How does a small protein grip a site made of exposed strands and loops? On this NUDIX hydrolase, backbone groups need hydrogen-bond partners, while nonpolar side chains lie among charged ones that are costly to bury. Every structure and binding outcome here is computed, not measured.

The target sequence is: MKTKFEISAGGVVFKKEEGRVFVVLIAVKGGKIWTLPKGLVEKGEKLEDAALREVKEETGVTGQVIGRIDKIELWFFQTENGEKVRHHKIVYYFLIKYTGGDVEEHDWEVDDVRWFEIEEAMEMASYKKDKAILKKAYEMIKSYAESDS

The starting 93-residue minibinder is: QDEDEDEGFIYFPPNGTLEFDSPAGLAVFLEFMESEGIPLETPEKQERAFTAFLEYVFFKFPGGKISFRELFSSPEFDPEEFINLYLDEILNQ

Here is the predicted structure of the unmutated complex.
């Protein structure tokens, strides 16, 4: 009968150490699923601010938005109280440069948070959409480093 | 009478979602687009344009419950802004 439409924001938080690129993933569903941090955009909130807030809440780290990686659109159906509900989700992913904080201070509802080297993160990420986002992020990070040089 | 019965509503719960009846909302949206001189000839264009509209509404309206008809008549809704900024990609494909 009804459609539920929602907008979420999140990102790929990166840092560079000794020429290697590291990114943050979170573990959910009892540690079985590794994915990118994201959550619902609140009313009156800018997309970038929502991404930074969700990253801090879920991972314990802070960052600076470098740019938008991609916009992902998802549809699915669920039965709720005997009725079929259409779900329509938009997720905005941002590239976020690490500025501070500690992954050990992550939110209680997240099972674990870890830094992974970017290629390892692509293997660890459970969803194809997250792997695609990480690949795009890596290309952006390479260009960002070249601009600084 | 008939105005009141065909409005359809959007509800903005506190958790940052929109809840609405898709057939009613889409029908009113398509009537509005036609009145603006922008016929959406395919179901694909109609759905993509409606999605762009939902994103616009999400960011422009403060919350609560509003009919689709009332929304299109609202001073908060700027048709030129919506068409020029949100539909450009869809109309050029």
């Amino acid at each position: 009968m009804k459609t539920k439409f929602e907008i979420s924001a999140g990102g790929v938080v990166f840092k560079k150490e000794e020429g290697r690129v590291f990114v943050v993933l979170i573990a959910v569903k009892g540690g079985k699923i590794w994915t990118l941090p994201k959550g619902l955009v609140e009313k009156g909130e800018k997309l970038e601010d929502a991404a930074l807030r969700e990253v801090k809440e879920e991972t314990g780290v802070t960052g600076q938005v470098i740019g938008r990686i991609d916009k992902i659109e998802l549809w699915f159906f669920q039965t709720e109280n005997g009725e079929k509900v259409r779900h329509h989700k938009i997720v905005y992913y941002f590239l976020i440069k690490y500025t501070g904080g500690d992954v050990e201070e992550h939110d209680w509802e997240v099972d674990d948070v870890r830094w992974f080297e970017i290629e390892e993160a692509m293997e660890m990420a459970s969803y194809k959409k997250d792997k695609a986002i990480l690949k795009k992020a890596y290309e952006m990070i390479k260009s960002y480093a070249e601009s600084d040089s | 009478q008939d105005e009141d019965e065909d409005e359809g509503f959007i509800y903005f719960p506190p958790n940052g979602t929109l809840e609405f009846d898709s057939p009613a909302g889409l029908a009113v949206f398509l009537e509005f687009m036609e009145s603006e001189g922008i016929p959406l000839e395919t179901p694909e264009k109609q759905e993509r344009a409606f999605t762009a509209f939902l994103e616009y509404v999400f960011f422009k309206f403060p919350g609560g419950k509003i009919s689709f008809r009332e929304l299109f008549s609202s001073p908060e809704f700027d048709p030129e802004e919506f068409i020029n900024l949100y539909l450009d990609e869809i109309l050029n494909q």

Mutations are all in the binder, and each mutant is compared with the parent, the best design so far.

Assuming the p.Thr51Asn + p.Pro62Asp mutant were built, would it be expected to beat the parent at binding?

Result: Probably not; it is predicted to fall far short. In the parent, Thr51 in helix 2 rests against target His88, and loop residue Pro62 grazes target Lys43. The mutant has no reliably modelled binding position. Asparagine may suit the helix poorly, or losing proline may loosen the loop.

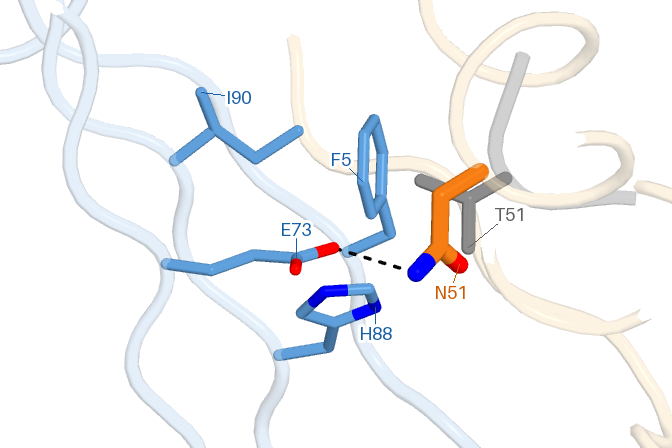
The p.Thr51Asn site near target His88 and Ile90, with the old side chain gray, the new one orange and target residues blue. Each close-up shows one of several predicted models, with close polar atoms joined by dashes; the text goes by what most predictions agree on, which may be fewer bonds.

Were the binder to carry p.Phe9Ile + p.Glu80Gln, how would it fare?

Result: Likely on par with the parent, which stays. Position 9 in strand 1 and position 80 in helix 4 make no lasting target contact before or after, which may explain the tolerance.

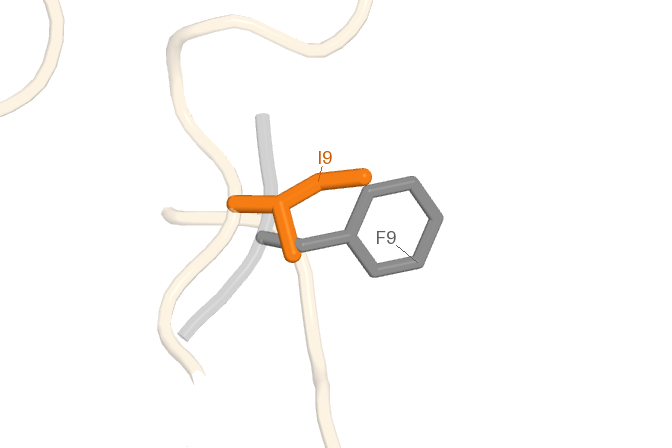
The p.Phe9Ile site, with no target residue near enough to draw.

Would p.Phe20Ser + p.Thr51Tyr outcompete the parent for the target?

Result: No, it would plausibly lose by a wide margin. Phe20 in strand 2 pairs its backbone with target Thr3 and leans its ring on that residue. Serine gives up this nonpolar surface, while tyrosine may crowd target His88. Either could explain why the complex becomes uncertain.

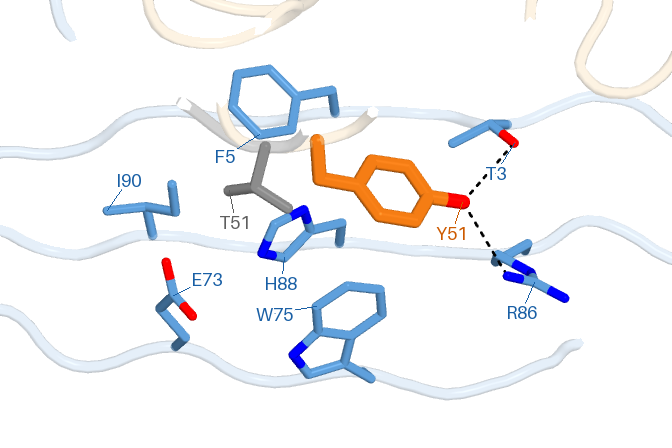
The p.Thr51Tyr site with target Trp75, Arg86, His88 and Ile90.

How does p.Leu18Trp + p.Thr51Asn affect the binder?

Result: It probably underperforms the parent badly, and its placement is unresolved. Leu18 in strand 2 meets target Phe5 through both backbone hydrogen bonding and side-chain contact. Tryptophan may be too bulky there, but the accompanying change beside target His88 prevents assigning blame.

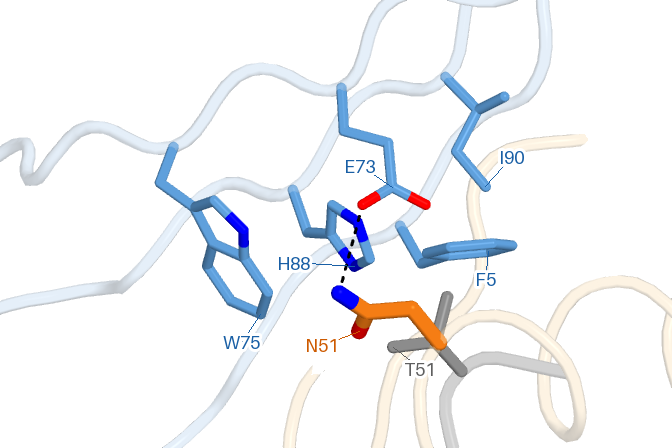
The p.Thr51Asn site with target Phe5, Trp75, His88 and Ile90.

If built, would p.Phe58Leu + p.Phe61Ile be predicted to bind better than the parent?

Result: Probably not; they are expected to be even, so the parent stays. Phe58 in helix 2 touches target Ile7 and Val41 and bonds through backbone to Lys43; leucine keeps only Ile7. Binder Phe59 shifts from target Leu47 to Val41, perhaps compensating. Loop residue Ile61 retains the hydrogen bond to target Lys43, which uses its backbone.

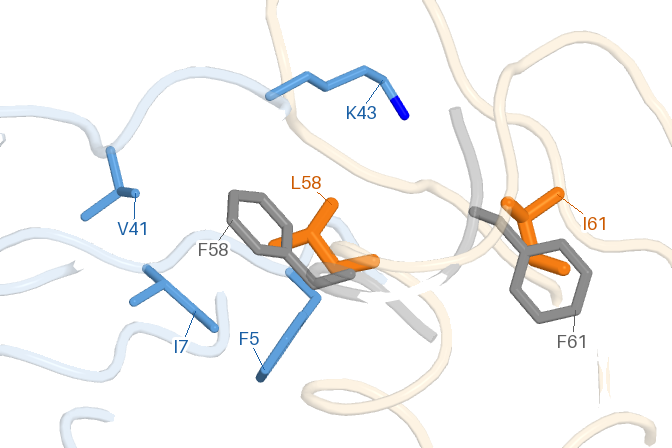
The p.Phe58Leu + p.Phe61Ile sites with target Phe5, Ile7, Val41 and Lys43.

How would a binder carrying p.Asp21His + p.Glu47Lys fare?

Result: Likely level with the parent, and neither mutation is kept. In strand 2, His21 settles against target Met1, which aspartate only brushed. In helix 2, Lys47 forfeits the glutamate's salt bridge to target Arg86. The bridge may be worth little, or the histidine may offset its loss.

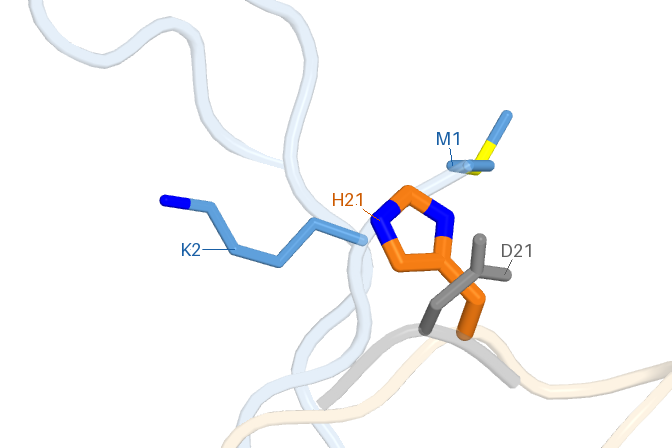
The p.Asp21His site with target Met1 and Lys2.

Would p.Leu18Glu + p.Gly63Asn win the target from the parent?

Result: No, it would plausibly lose heavily, with no dependable docking arrangement. Glutamate puts a charge where leucine covered target Phe5, a likely desolvation cost. Replacing Gly63, on the fringe of target Lys43, could also strain the binder's loop.

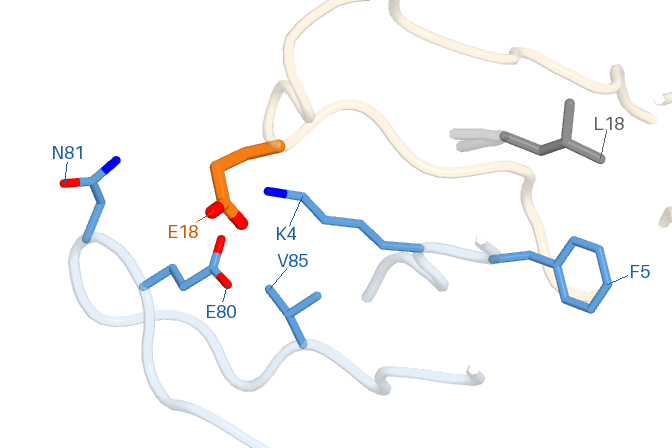
The p.Leu18Glu mutant laid onto the parent's pose, near target Lys4 and Phe5.

What does p.Phe12Gln + p.Leu18Gln do to modelled binding?

Result: It is predicted to weaken it greatly, and the model cannot place the binder securely. Glutamine is neutral, yet still a polar substitute for leucine against target Phe5. Phe12 in strand 1 only skims target Lys43, though it might support the binder's fold.

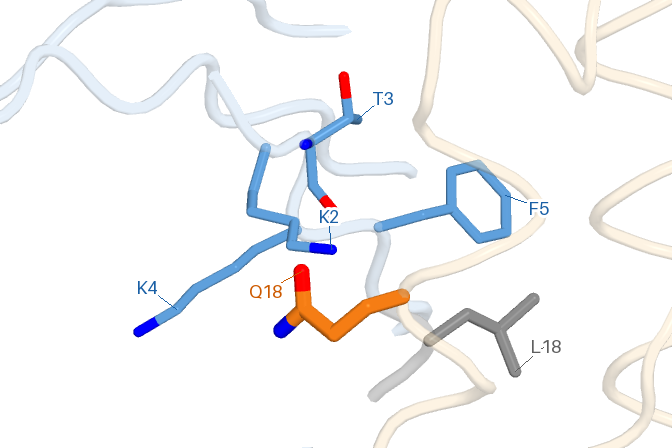
The p.Leu18Gln mutant superimposed on the parent's pose, beside target Thr3, Lys4 and Phe5.

Assuming p.Phe20Thr + p.Phe59Ile were made, would it surpass the parent?

Result: Probably not; it would fall far behind, lacking a settled binding mode. Threonine suits strands but cannot supply the ring that lay on target Thr3. Phe59 touched target Ile7 and Leu47, and isoleucine, branched near the backbone, may fit helix 2 less well.

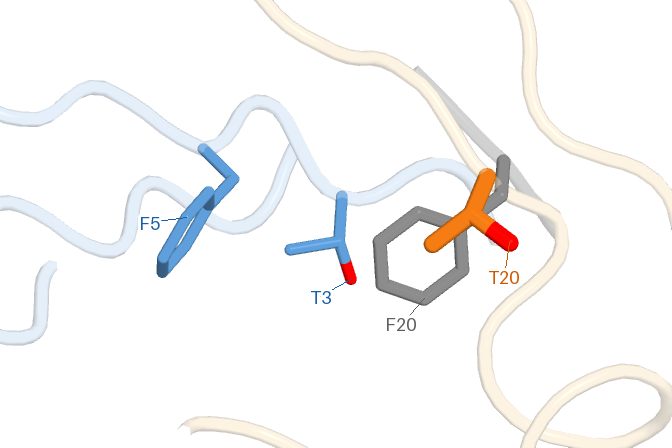
The p.Phe20Thr site with target Thr3 and Phe5.

With p.Phe20Tyr + p.Phe58Lys, how would the binder compare?

Result: Likely far worse than the parent, with its position in doubt. Lysine brings charge to the nonpolar patch of target Ile7 and Val41. Tyrosine keeps the ring near target Thr3 but adds a hydroxyl that may be hard to accommodate. Their effects cannot be separated.

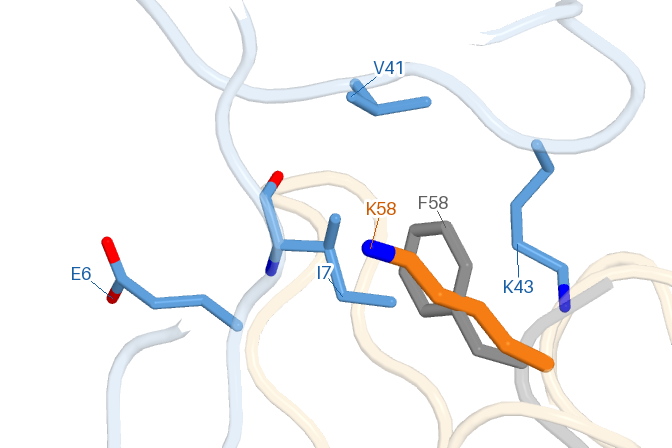
The p.Phe58Lys mutant laid onto the parent's pose, with target Ile7, Val41 and Lys43.

Would p.Phe59Leu + p.Phe61Met outcompete the parent?

Result: Yes, plausibly it would, and it becomes the new parent. Leu59 keeps target Ile7 while releasing Leu47, and Met61 preserves the backbone bond to target Lys43. Binder Thr17 now hydrogen-bonds to target Glu6 and touches Lys4 and Phe5. More flexible side chains may let the binder seat better, although the mutated residues' own contacts do not explain the gain.

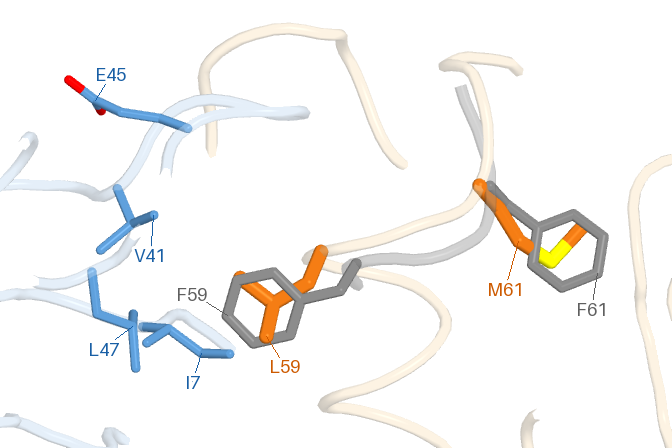
The p.Phe59Leu + p.Phe61Met sites with target Ile7, Val41, Glu45 and Leu47.

How does p.Leu18Trp + p.Val57Asp change predicted binding?

Result: It probably underperforms the parent severely, and no convincing complex emerges. Tryptophan again replaces the leucine against target Phe5. Val57 bonds through backbone to target Lys43, and aspartate could destabilize this stretch of helix 2. Every Leu18 replacement has fared poorly, but always alongside another mutation.

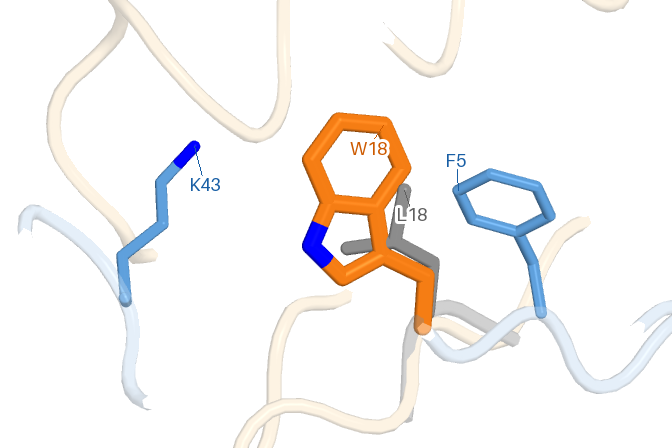
The p.Leu18Trp site with target Phe5 and Lys43.

If p.Pro23Val + p.Glu47Gln were built, would it beat the parent?

Result: Most likely, yes, and both mutations carry forward. Glu47 is only marginally in contact with target Trp75 and Arg86 in this parent, whereas Gln47 lies against Trp75. A neutral amide may suit that aromatic surface better than either charge. Val23 in helix 1 skims target Met1 as proline did, but neighbouring Ser22 gains a hydrogen bond to the Met1 backbone. Binder Phe20 also reaches target Phe5, and binder Asn15 bonds to the target's Lys43 backbone. Either mutation could be responsible.

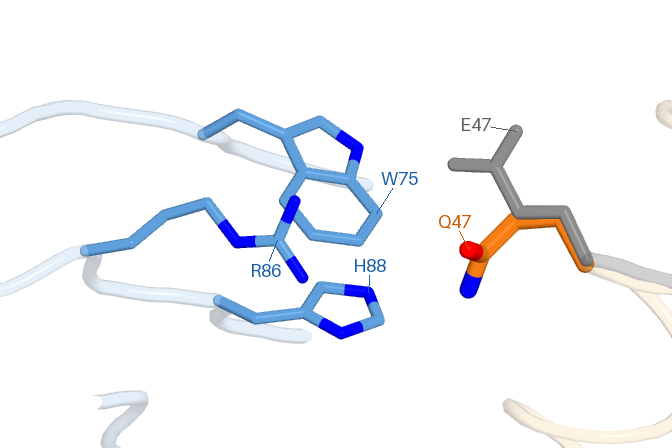
The p.Glu47Gln site with target Trp75, Arg86 and His88.

Were the binder to carry p.Phe58Tyr + p.Ile66Leu, how would it do?

Result: Likely on par with the parent, which is retained. Tyr58 keeps the ring's contacts with target Phe5, Glu6, Ile7 and Val41, adding hydrogen bonds to the backbones of Ile7 and Val41. These may only repay the cost of taking a hydroxyl out of water. Position 66 in strand 3 has no persistent target contact with either side chain.

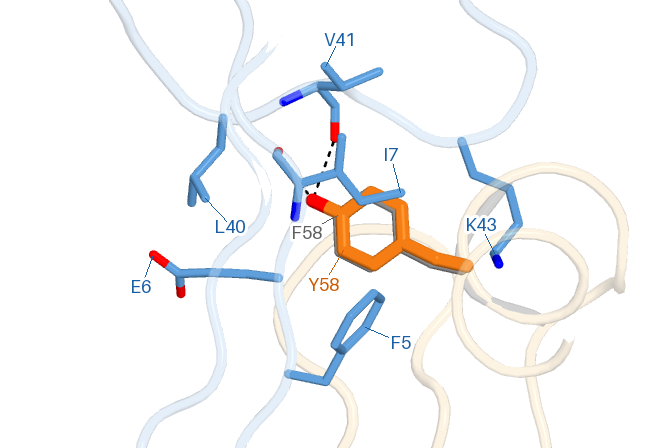
The p.Phe58Tyr site with target Phe5, Glu6, Ile7 and Val41.

Would p.Phe12Ile + p.Phe58Tyr outcompete the parent?

Result: Yes, plausibly, and both mutations are kept. Tyr58 makes the same bonds as in the previous mutant. Ile12 brushes target Lys43, where Phe12 has no steady contact in this parent. Binder Asn15 gains contact with target Glu42, while binder Val57 loses its bond to Lys43. The comparison suggests that the partner mutation matters, but neither change is tested alone.

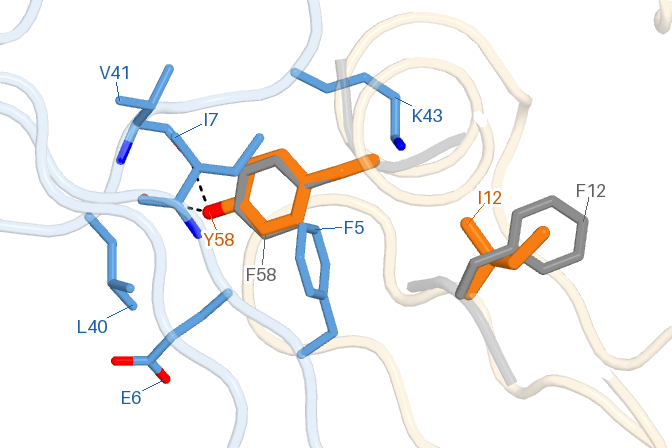
The p.Phe12Ile + p.Phe58Tyr sites with target Ile7, Val41 and Lys43.

The best design overall carries p.Phe12Ile + p.Pro23Val + p.Glu47Gln + p.Phe58Tyr + p.Phe59Leu + p.Phe61Met. It is predicted to bind far better than the start, with a confidently modelled interface.

Its sequence is: QDEDEDEGFIYIPPNGTLEFDSVAGLAVFLEFMESEGIPLETPEKQQRAFTAFLEYVYLKMPGGKISFRELFSSPEFDPEEFINLYLDEILNQ

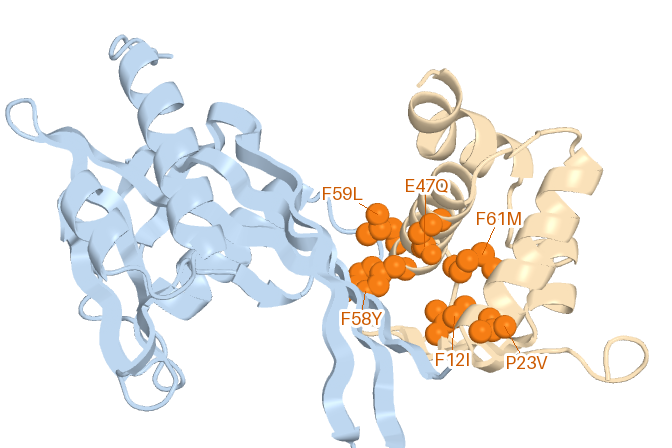
The final complex, with the target pale blue, the binder pale orange and side chains that differ from the start as orange spheres.

What does this target want? The predictions favor a binder strand paired with target Thr3 and Phe5, presenting nonpolar Leu18 and Phe20. Alongside it, helix 2 supplies compact Thr51 against target His88, Leu54 against Phe5, and Glu55 bonded to Lys71 and Tyr92; the last two binder positions go untested. They also favor neutral Gln47 against target Trp75, and a largely nonpolar pair, Tyr58 and Leu59, over Ile7, with the tyrosine bonding to target backbone. At binder position 61, the backbone bond to target Lys43 survives several nonpolar side chains.

Although paired mutations leave individual blame uncertain, the predictions argue against polar or oversized residues at binder position 18, replacing Phe20 or Thr51, and introducing charge at 57 or 58.